Nanobody mutations against a Pantoea DUF2767 family protein

The target is a DUF2767 family protein from Pantoea.

Target sequence: MSDYDELSESVYQEACRIVGQLCFMLAENDAETDREQLVYQLQMLLDLMQEYASDYTIALELALEQLSKK

Starting nanobody, numbered sequentially along the chain: EVQLVESGGGLVKPGGSLRLSCAASGFTSRRNIMAWFRQAPGKEREFVSAIVGYDTTVYARSVKGRFTISRDNAKNSLYLQMNSLRAEDTAVYYCAALVLVTTGGRAPLKVYWGQGTLVTVSS

Co-folded model of the target and the binder:
Amino acid sequence: MSDYDELSESVYQEACRIVGQLCFMLAENDAETDREQLVYQLQMLLDLMQEYASDYTIALELALEQLSKK
Amino acid sequence: EVQLVESGGGLVKPGGSLRLSCAASGFTSRRNIMAWFRQAPGKEREFVSAIVGYDTTVYARSVKGRFTISRDNAKNSLYLQMNSLRAEDTAVYYCAALVLVTTGGRAPLKVYWGQGTLVTVSS
Repeated sequence: MSDYDELSESVYQEACRIVGQLCFMLAENDAETDREQLVYQLQMLLDLMQEYASDYTIALELALEQLSKK
Repeated sequence: EVQLVESGGGLVKPGGSLRLSCAASGFTSRRNIMAWFRQAPGKEREFVSAIVGYDTTVYARSVKGRFTISRDNAKNSLYLQMNSLRAEDTAVYYCAALVLVTTGGRAPLKVYWGQGTLVTVSS
């Protein structure tokens, strides 16, 4: 039970890292680095991996949730 | 033109090892996401492993601990070291790249596939 808060923080840090990596990829390719583009890229990654990878997809889902809030 | 050419497949006994290579051209692999997928006869293509960003590696549950993905940016190449091979690892292995097709504005990712390399794990 006490590990829930530690897992949530670890997942949050990984989600931040994924978003940062995508921002740099988009910028290096002269693409827009806005919320809609980031959400699109995150969804593409999730669609490719979701049934097969476990820990990474949890962080992808958190990133999508955070960036989809208004 | 984006091209991906896989090599290194072959026949190996259970418990053995193989190293797959993927030579990439037409894009810089460091800027894009690269991955391995595989397809066994009669089954759907499944995700195996990916490199995201600089050095983030992702593995399917079925191969974690046995396979290692790596990239050589100087050679623009992707690798998959496969250890402790099992019969269920028998498949055609595909290199894939998620490449930003358009610069400026919205840039959709396009998935490019190689032609595949056969790995057979059998006694």

All structures and changes in binding described here are computed predictions, and none has been checked by measurement.

Round 1 makes V111P in the binder's CDR3, where valine has no lasting contact with the target. The mutation is predicted to be harmless, and the starting design remains the reference, the best design so far. Pro111 only grazes target Met44, so the position probably contributes little.

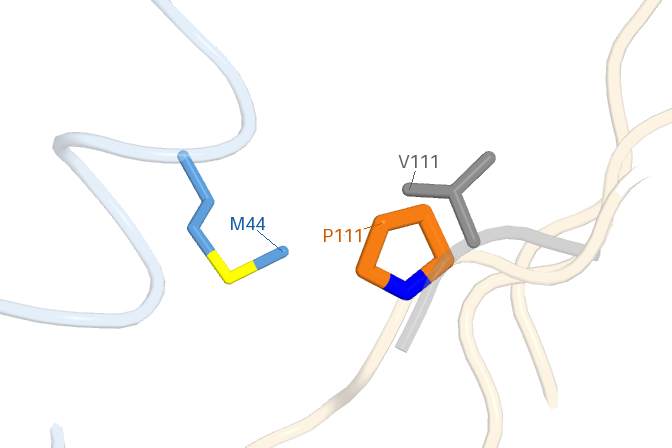
V111P beside target Met44, with the old side chain in gray, the new one in orange and target residues in blue. Dashes in these pictures mark polar contacts in a single prediction; some don't hold up in repeat predictions, and the text doesn't count them.

Round 2 combines R31S/T56R/G104N/P108A. Binder Arg31 lies against target Glu28, Thr56 hydrogen-bonds to Gln21, Gly104 shares a backbone hydrogen bond with Asp30, and Pro108 rests on Tyr40. Predicted affinity is about the same, and the reference stays. The new residues touch the target lightly at most, and the pose shifts: binder Phe37 moves from target Leu48 to Tyr52, and Ile33 gains Tyr56. Contacts gained may offset those lost.

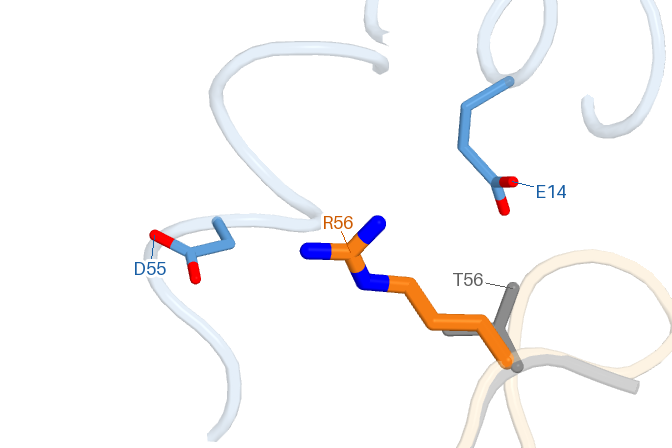
T56R with target Glu14 and Asp55, the old binder laid onto the new pose.

Round 3 tests L98V, at a CDR3 leucine that sits against target Leu48. The modelled interaction gets weaker. No reliable pose emerges, but the shorter valine plausibly fails to reach this hydrophobic partner.

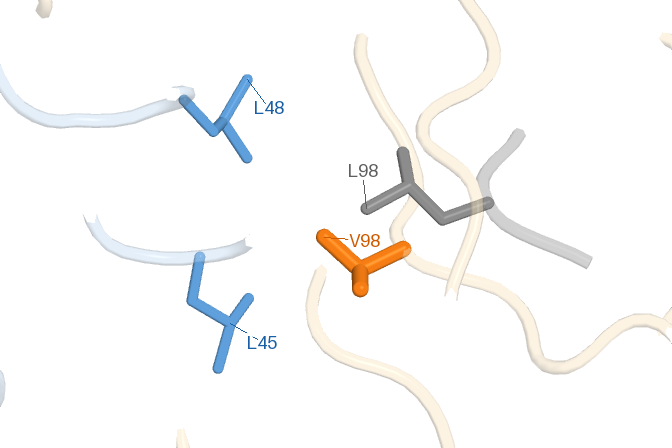
L98V with target Leu45 and Leu48.

Round 4 makes R106S in CDR3, where the arginine lies along target Glu36 and forms a salt bridge with it. Predicted affinity is far lower. The complex cannot be modelled with confidence, though the likely cause is the loss of a long, positive side chain facing an acidic part of the target.

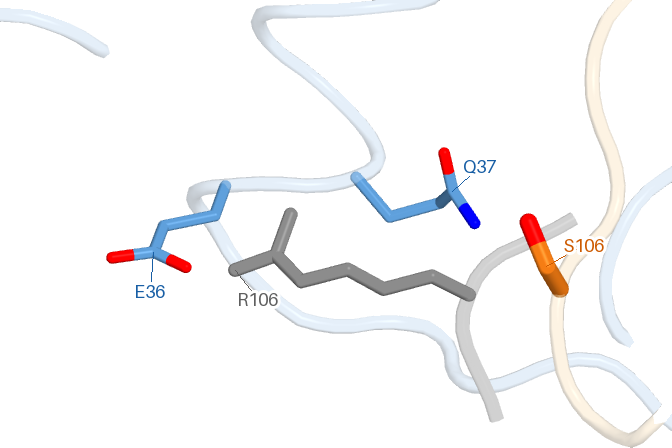
R106S with target Glu36 and Gln37.

Round 5 tries R31G/L98I/G104E/A107T. Binder Arg31 and Leu98 touch target Glu28 and Leu48, while the backbone of Gly104 bonds to Asp30 and that of Ala107 to Gln37 and Gln41. The set is expected to reduce affinity, and its pose is uncertain. A glutamate near target Asp30 could be repelled, but no single mutation can be blamed.

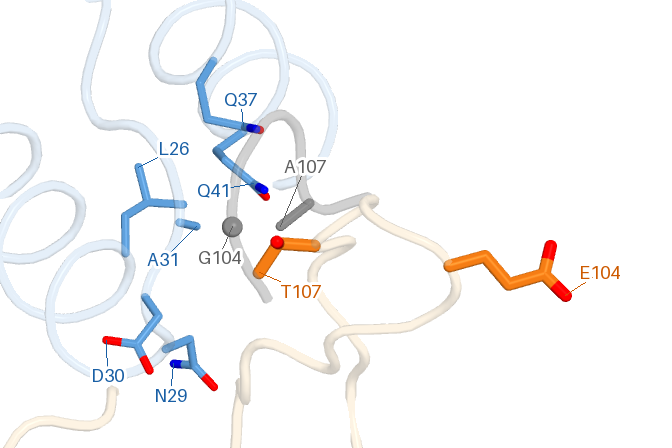
A107T and G104E among target residues including Asp30, Gln37 and Gln41.

Round 6 introduces V52P in CDR2, at a valine that rests on target Tyr56. This is predicted to be harmful, with no dependable pose. The valine's fit against the ring may be lost, and proline could also distort the backbone.

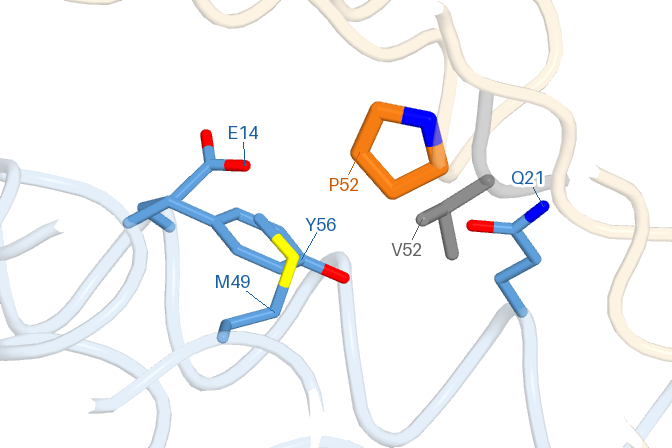
V52P with target Glu14, Gln21, Met49 and Tyr56.

Round 7 makes L109W in CDR3, where leucine contacts target Gln41. Predicted affinity is lower. Trp109 nevertheless covers target Met25, Gln41 and Met44 and hydrogen-bonds to Gln41. Binder Ala107 loses its backbone bond to target Gln37, which suggests that the bulky ring gains its contacts by displacing the neighbouring loop.

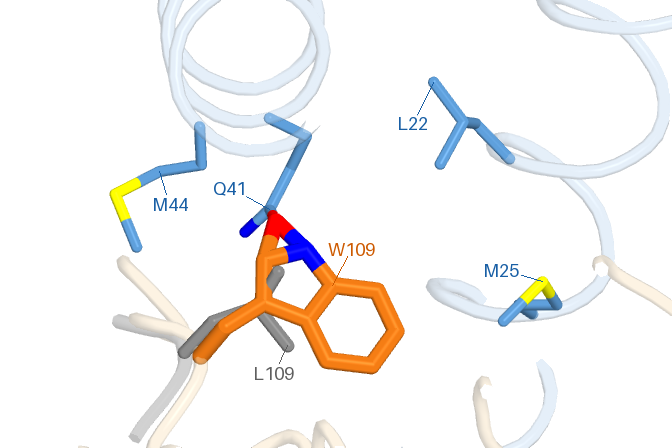
L109W with target Leu22, Met25, Gln41 and Met44.

Round 8 tests P108G, at the proline lying on target Tyr40. The modelled interaction gets weaker, and the binder cannot be placed reliably. Alanine was tolerated here within round 2, so the cost may come from glycine's flexibility or its lack of a side chain.

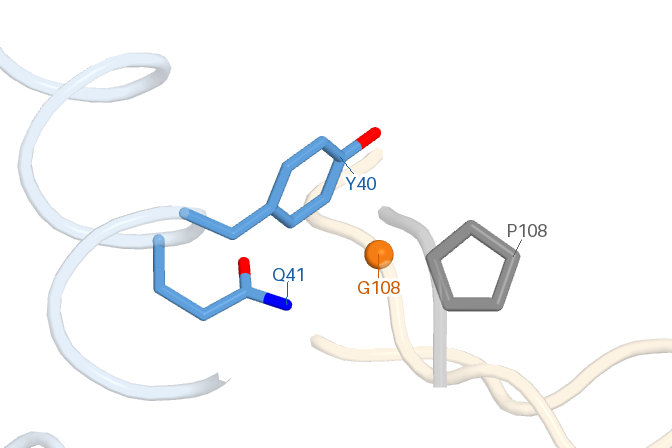
P108G with target Tyr40 and Gln41.

Round 9 combines V52T/D55F/T103H/G105A. In the binder, Val52 meets target Tyr56, Asp55 has no regular partner, Thr103 brushes target Asn29 and Asp30, and Gly105 bonds to the backbone of target Glu32. Together the mutations are predicted to be harmful. Without a trustworthy pose, added polarity at 52 and crowding at 105 are only candidate causes.

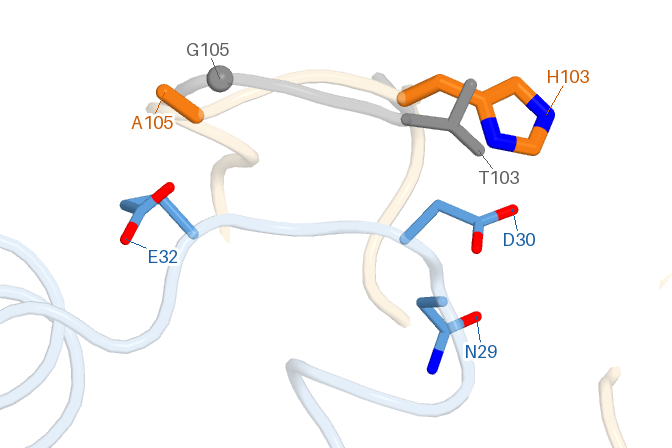
G105A and T103H with target Asn29, Asp30 and Glu32.

Round 10 makes R31K/Y54E. Binder Arg31 leans on target Glu28, and Tyr54 just reaches Gln21. Predicted affinity hardly moves, and the starting design is still the reference. Lys31 keeps the positive charge and the Glu28 contact, Glu54 finds no stable partner, and binder Leu100 gains target Met25. A conservative swap and a peripheral one apparently disturb little.

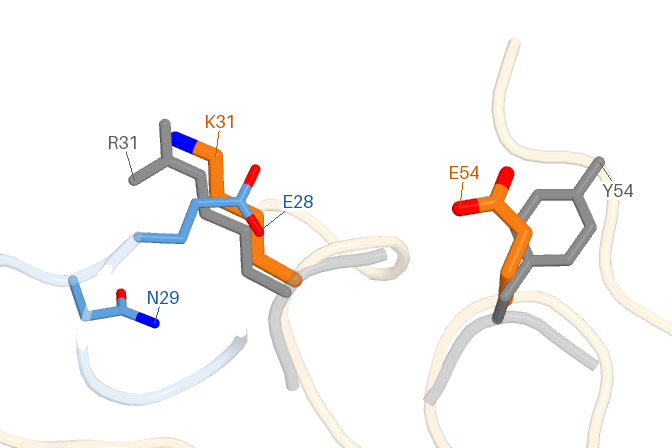
R31K and Y54E with target Glu28 and Asn29.

Round 11 tests G105V, at the glycine whose backbone pairs with that of target Glu32. The mutation is expected to reduce affinity. The pose is unresolved, but this close approach of two backbones probably leaves little room for a side chain, which would also fit Ala105 in round 9.

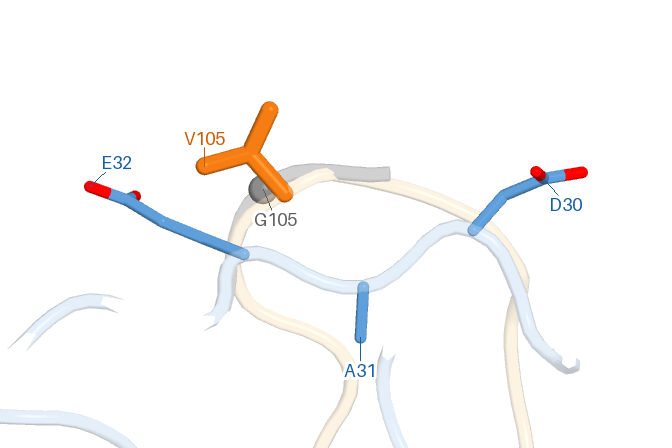
G105V with target Asp30, Ala31 and Glu32.

Round 12 tries I33L/V52Y. Binder Ile33, in CDR1, sits against target Met25 and Leu45, and Val52 against Tyr56. The modelled interaction gets weaker, and no convincing pose results. Tyrosine may be too large for the valine's space, although the altered branching at 33 could also matter.

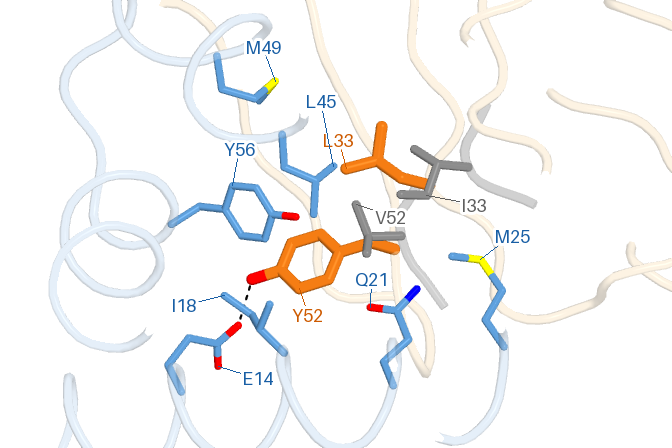
V52Y and I33L among target residues including Met25, Leu45 and Tyr56.

Round 13 makes L109T, at the leucine against target Gln41. Predicted affinity is higher, and this design becomes the reference. Thr109 hydrogen-bonds to target Gln41, forms a backbone hydrogen bond with Tyr40 and contacts Met44. A small polar side chain seems to suit the glutamine's amide while still offering some packing.

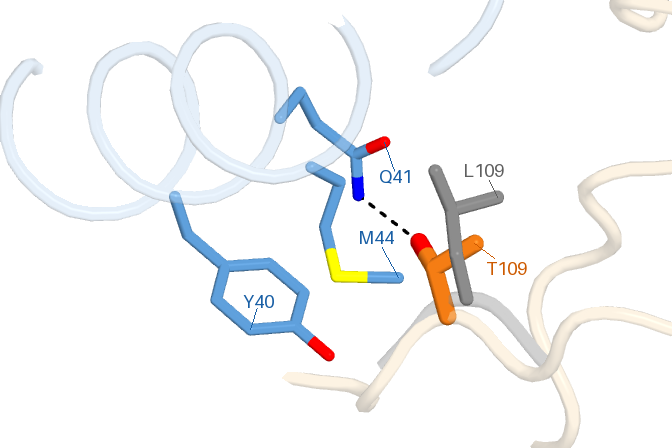
L109T with target Tyr40, Gln41 and Met44.

Round 14 tests R30S in CDR1, where the new reference has a salt bridge to target Glu28. It is predicted to be harmless but brings no gain and is not kept. Ser30 only skims Glu28. The bridge may be dispensable because binder Arg31 pairs with the same glutamate.

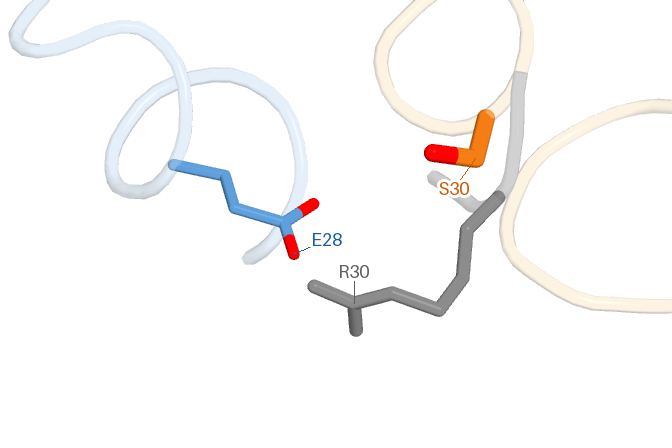
R30S with target Glu28.

Round 15 combines R31S/T56R/A107G/T109L. Binder Arg31 forms a salt bridge with target Glu28, Thr56 bonds to Gln21, the Ala107 backbone bonds to Gln37, and Thr109 engages Tyr40, Gln41 and Met44. The modelled interaction gets much weaker, with no reliable pose. Giving up several polar contacts at once may be responsible, since R31S and T56R were tolerated in different company in round 2.

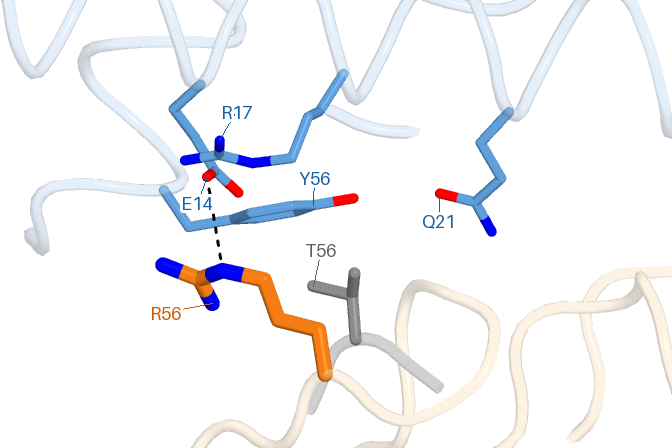
T56R with target Glu14, Arg17, Gln21 and Tyr56.

Round 16 makes A107G/P108R. The backbone of binder Ala107 bonds to target Gln37, and Pro108 now touches Tyr40 only lightly. The pair is expected to enhance affinity and is carried into the reference. Gly107 and Arg108 make much the same contacts as before, but binder Thr102 gains target Asp30 and Ala31, and Arg106 settles against Gln37. The loop probably seats better, though the two mutations' shares cannot be separated.

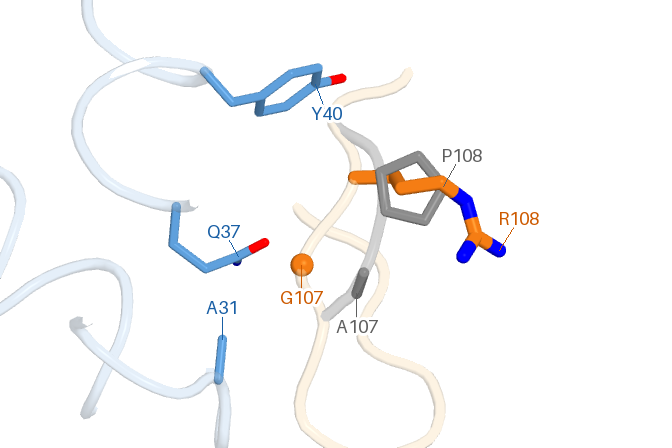
A107G and P108R with target Ala31, Gln37 and Tyr40.

Round 17 tries G53A/L100M/T109L/V111P. Binder Gly53 grazes target Gln21, Leu100 lies on Leu26 and Asn29, Thr109 bonds to Tyr40 and Gln41 while touching Met44, and Val111 brushes Met44. The set is predicted to be helpful and gives the new reference. Ala53 meets target Arg17 and makes a backbone bond to Gln21. Met100 extends its reach to target Met25 and Gln41, while Leu109 covers Met25, Gln41, Met44 and Leu45, with a backbone bond to Gln41. Pro111 has no lasting contact. Elsewhere, binder Thr56 switches its hydrogen bond from target Gln21 to Glu14, and Ile33 loses Met25. Fuller hydrophobic packing may explain the gain, but no mutation is isolated. Threonine outdid leucine at 109 in round 13, so the preference there may depend on the neighbours.

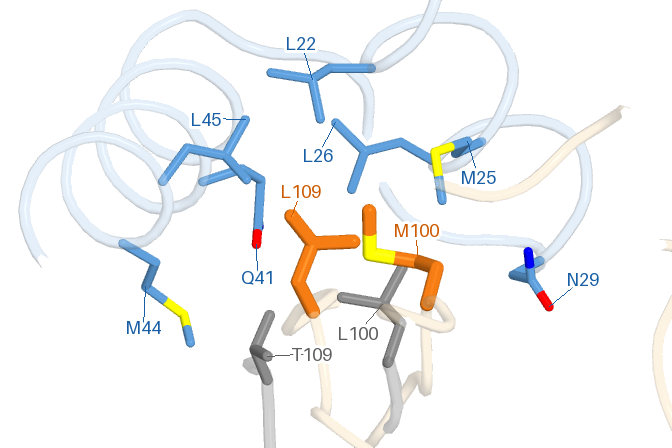
T109L and L100M among target residues including Met25, Leu26, Gln41, Met44 and Leu45.

Round 18 combines N32H/A53E/R106S/G107N. Binder Asn32 lightly touches target Gln21 and Met25, and Ala53 contacts Arg17 and Gln21. Binder Arg106 forms salt bridges with target Glu32, Asp34 and Glu36 and bonds to Gln37, while the Gly107 backbone bonds to Gln37 and Gln41. Predicted affinity is far lower, so the reference stands. Ser106 has no steady partner, and Glu53 keeps the alanine's contacts but brings its charge near target Glu14. Asn107 retains only the Gln41 bond, and His32 grazes Gln21. The lost salt bridges are the likeliest cause, given R106S alone in round 4, and charge repulsion may add to the cost.

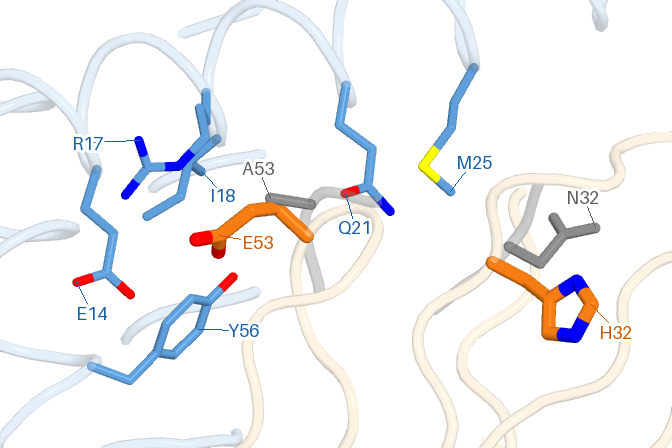
A53E and N32H among target residues including Glu14, Arg17, Ile18 and Gln21.

The best design is that of round 17, which differs from the start by G53A/L100M/A107G/P108R/V111P. Its predicted affinity is far higher than the starting design's, and its interface is modelled with moderate confidence.

Final sequence: EVQLVESGGGLVKPGGSLRLSCAASGFTSRRNIMAWFRQAPGKEREFVSAIVAYDTTVYARSVKGRFTISRDNAKNSLYLQMNSLRAEDTAVYYCAALVMVTTGGRGRLKPYWGQGTLVTVSS

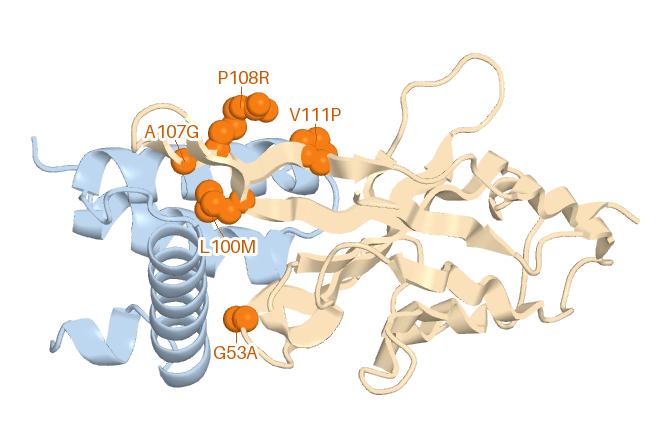
The final complex, with the target in pale blue, the binder in pale orange and side chains that differ from the start as orange spheres.

The predictions favor a binder whose CDR3 holds an arginine at 106 against target Glu32, Asp34 and Glu36, flanked by glycine at 105 and a small residue at 107 that allow backbone hydrogen bonds. They also favor well-fitted hydrophobic side chains along the target's helices: leucine at 98 on Leu48, valine at 52 on Tyr56 and, as part of a set, methionine at 100 and leucine at 109 around Met25, with alanine at 53 beside Arg17. Threonine at 109 is a polar alternative in the starting background. Binder framework residues Phe37 and Phe47, never mutated, cover the target from Leu48 to Ala53, while binder positions 30, 31, 54 and 111 appear tolerant. The changes to avoid, by these predictions, are removing the charge at 106, adding a side chain at 105, shortening 98, replacing the valine at 52, placing glycine at 108 or tryptophan at 109, and possibly bringing an acidic residue near target Glu14.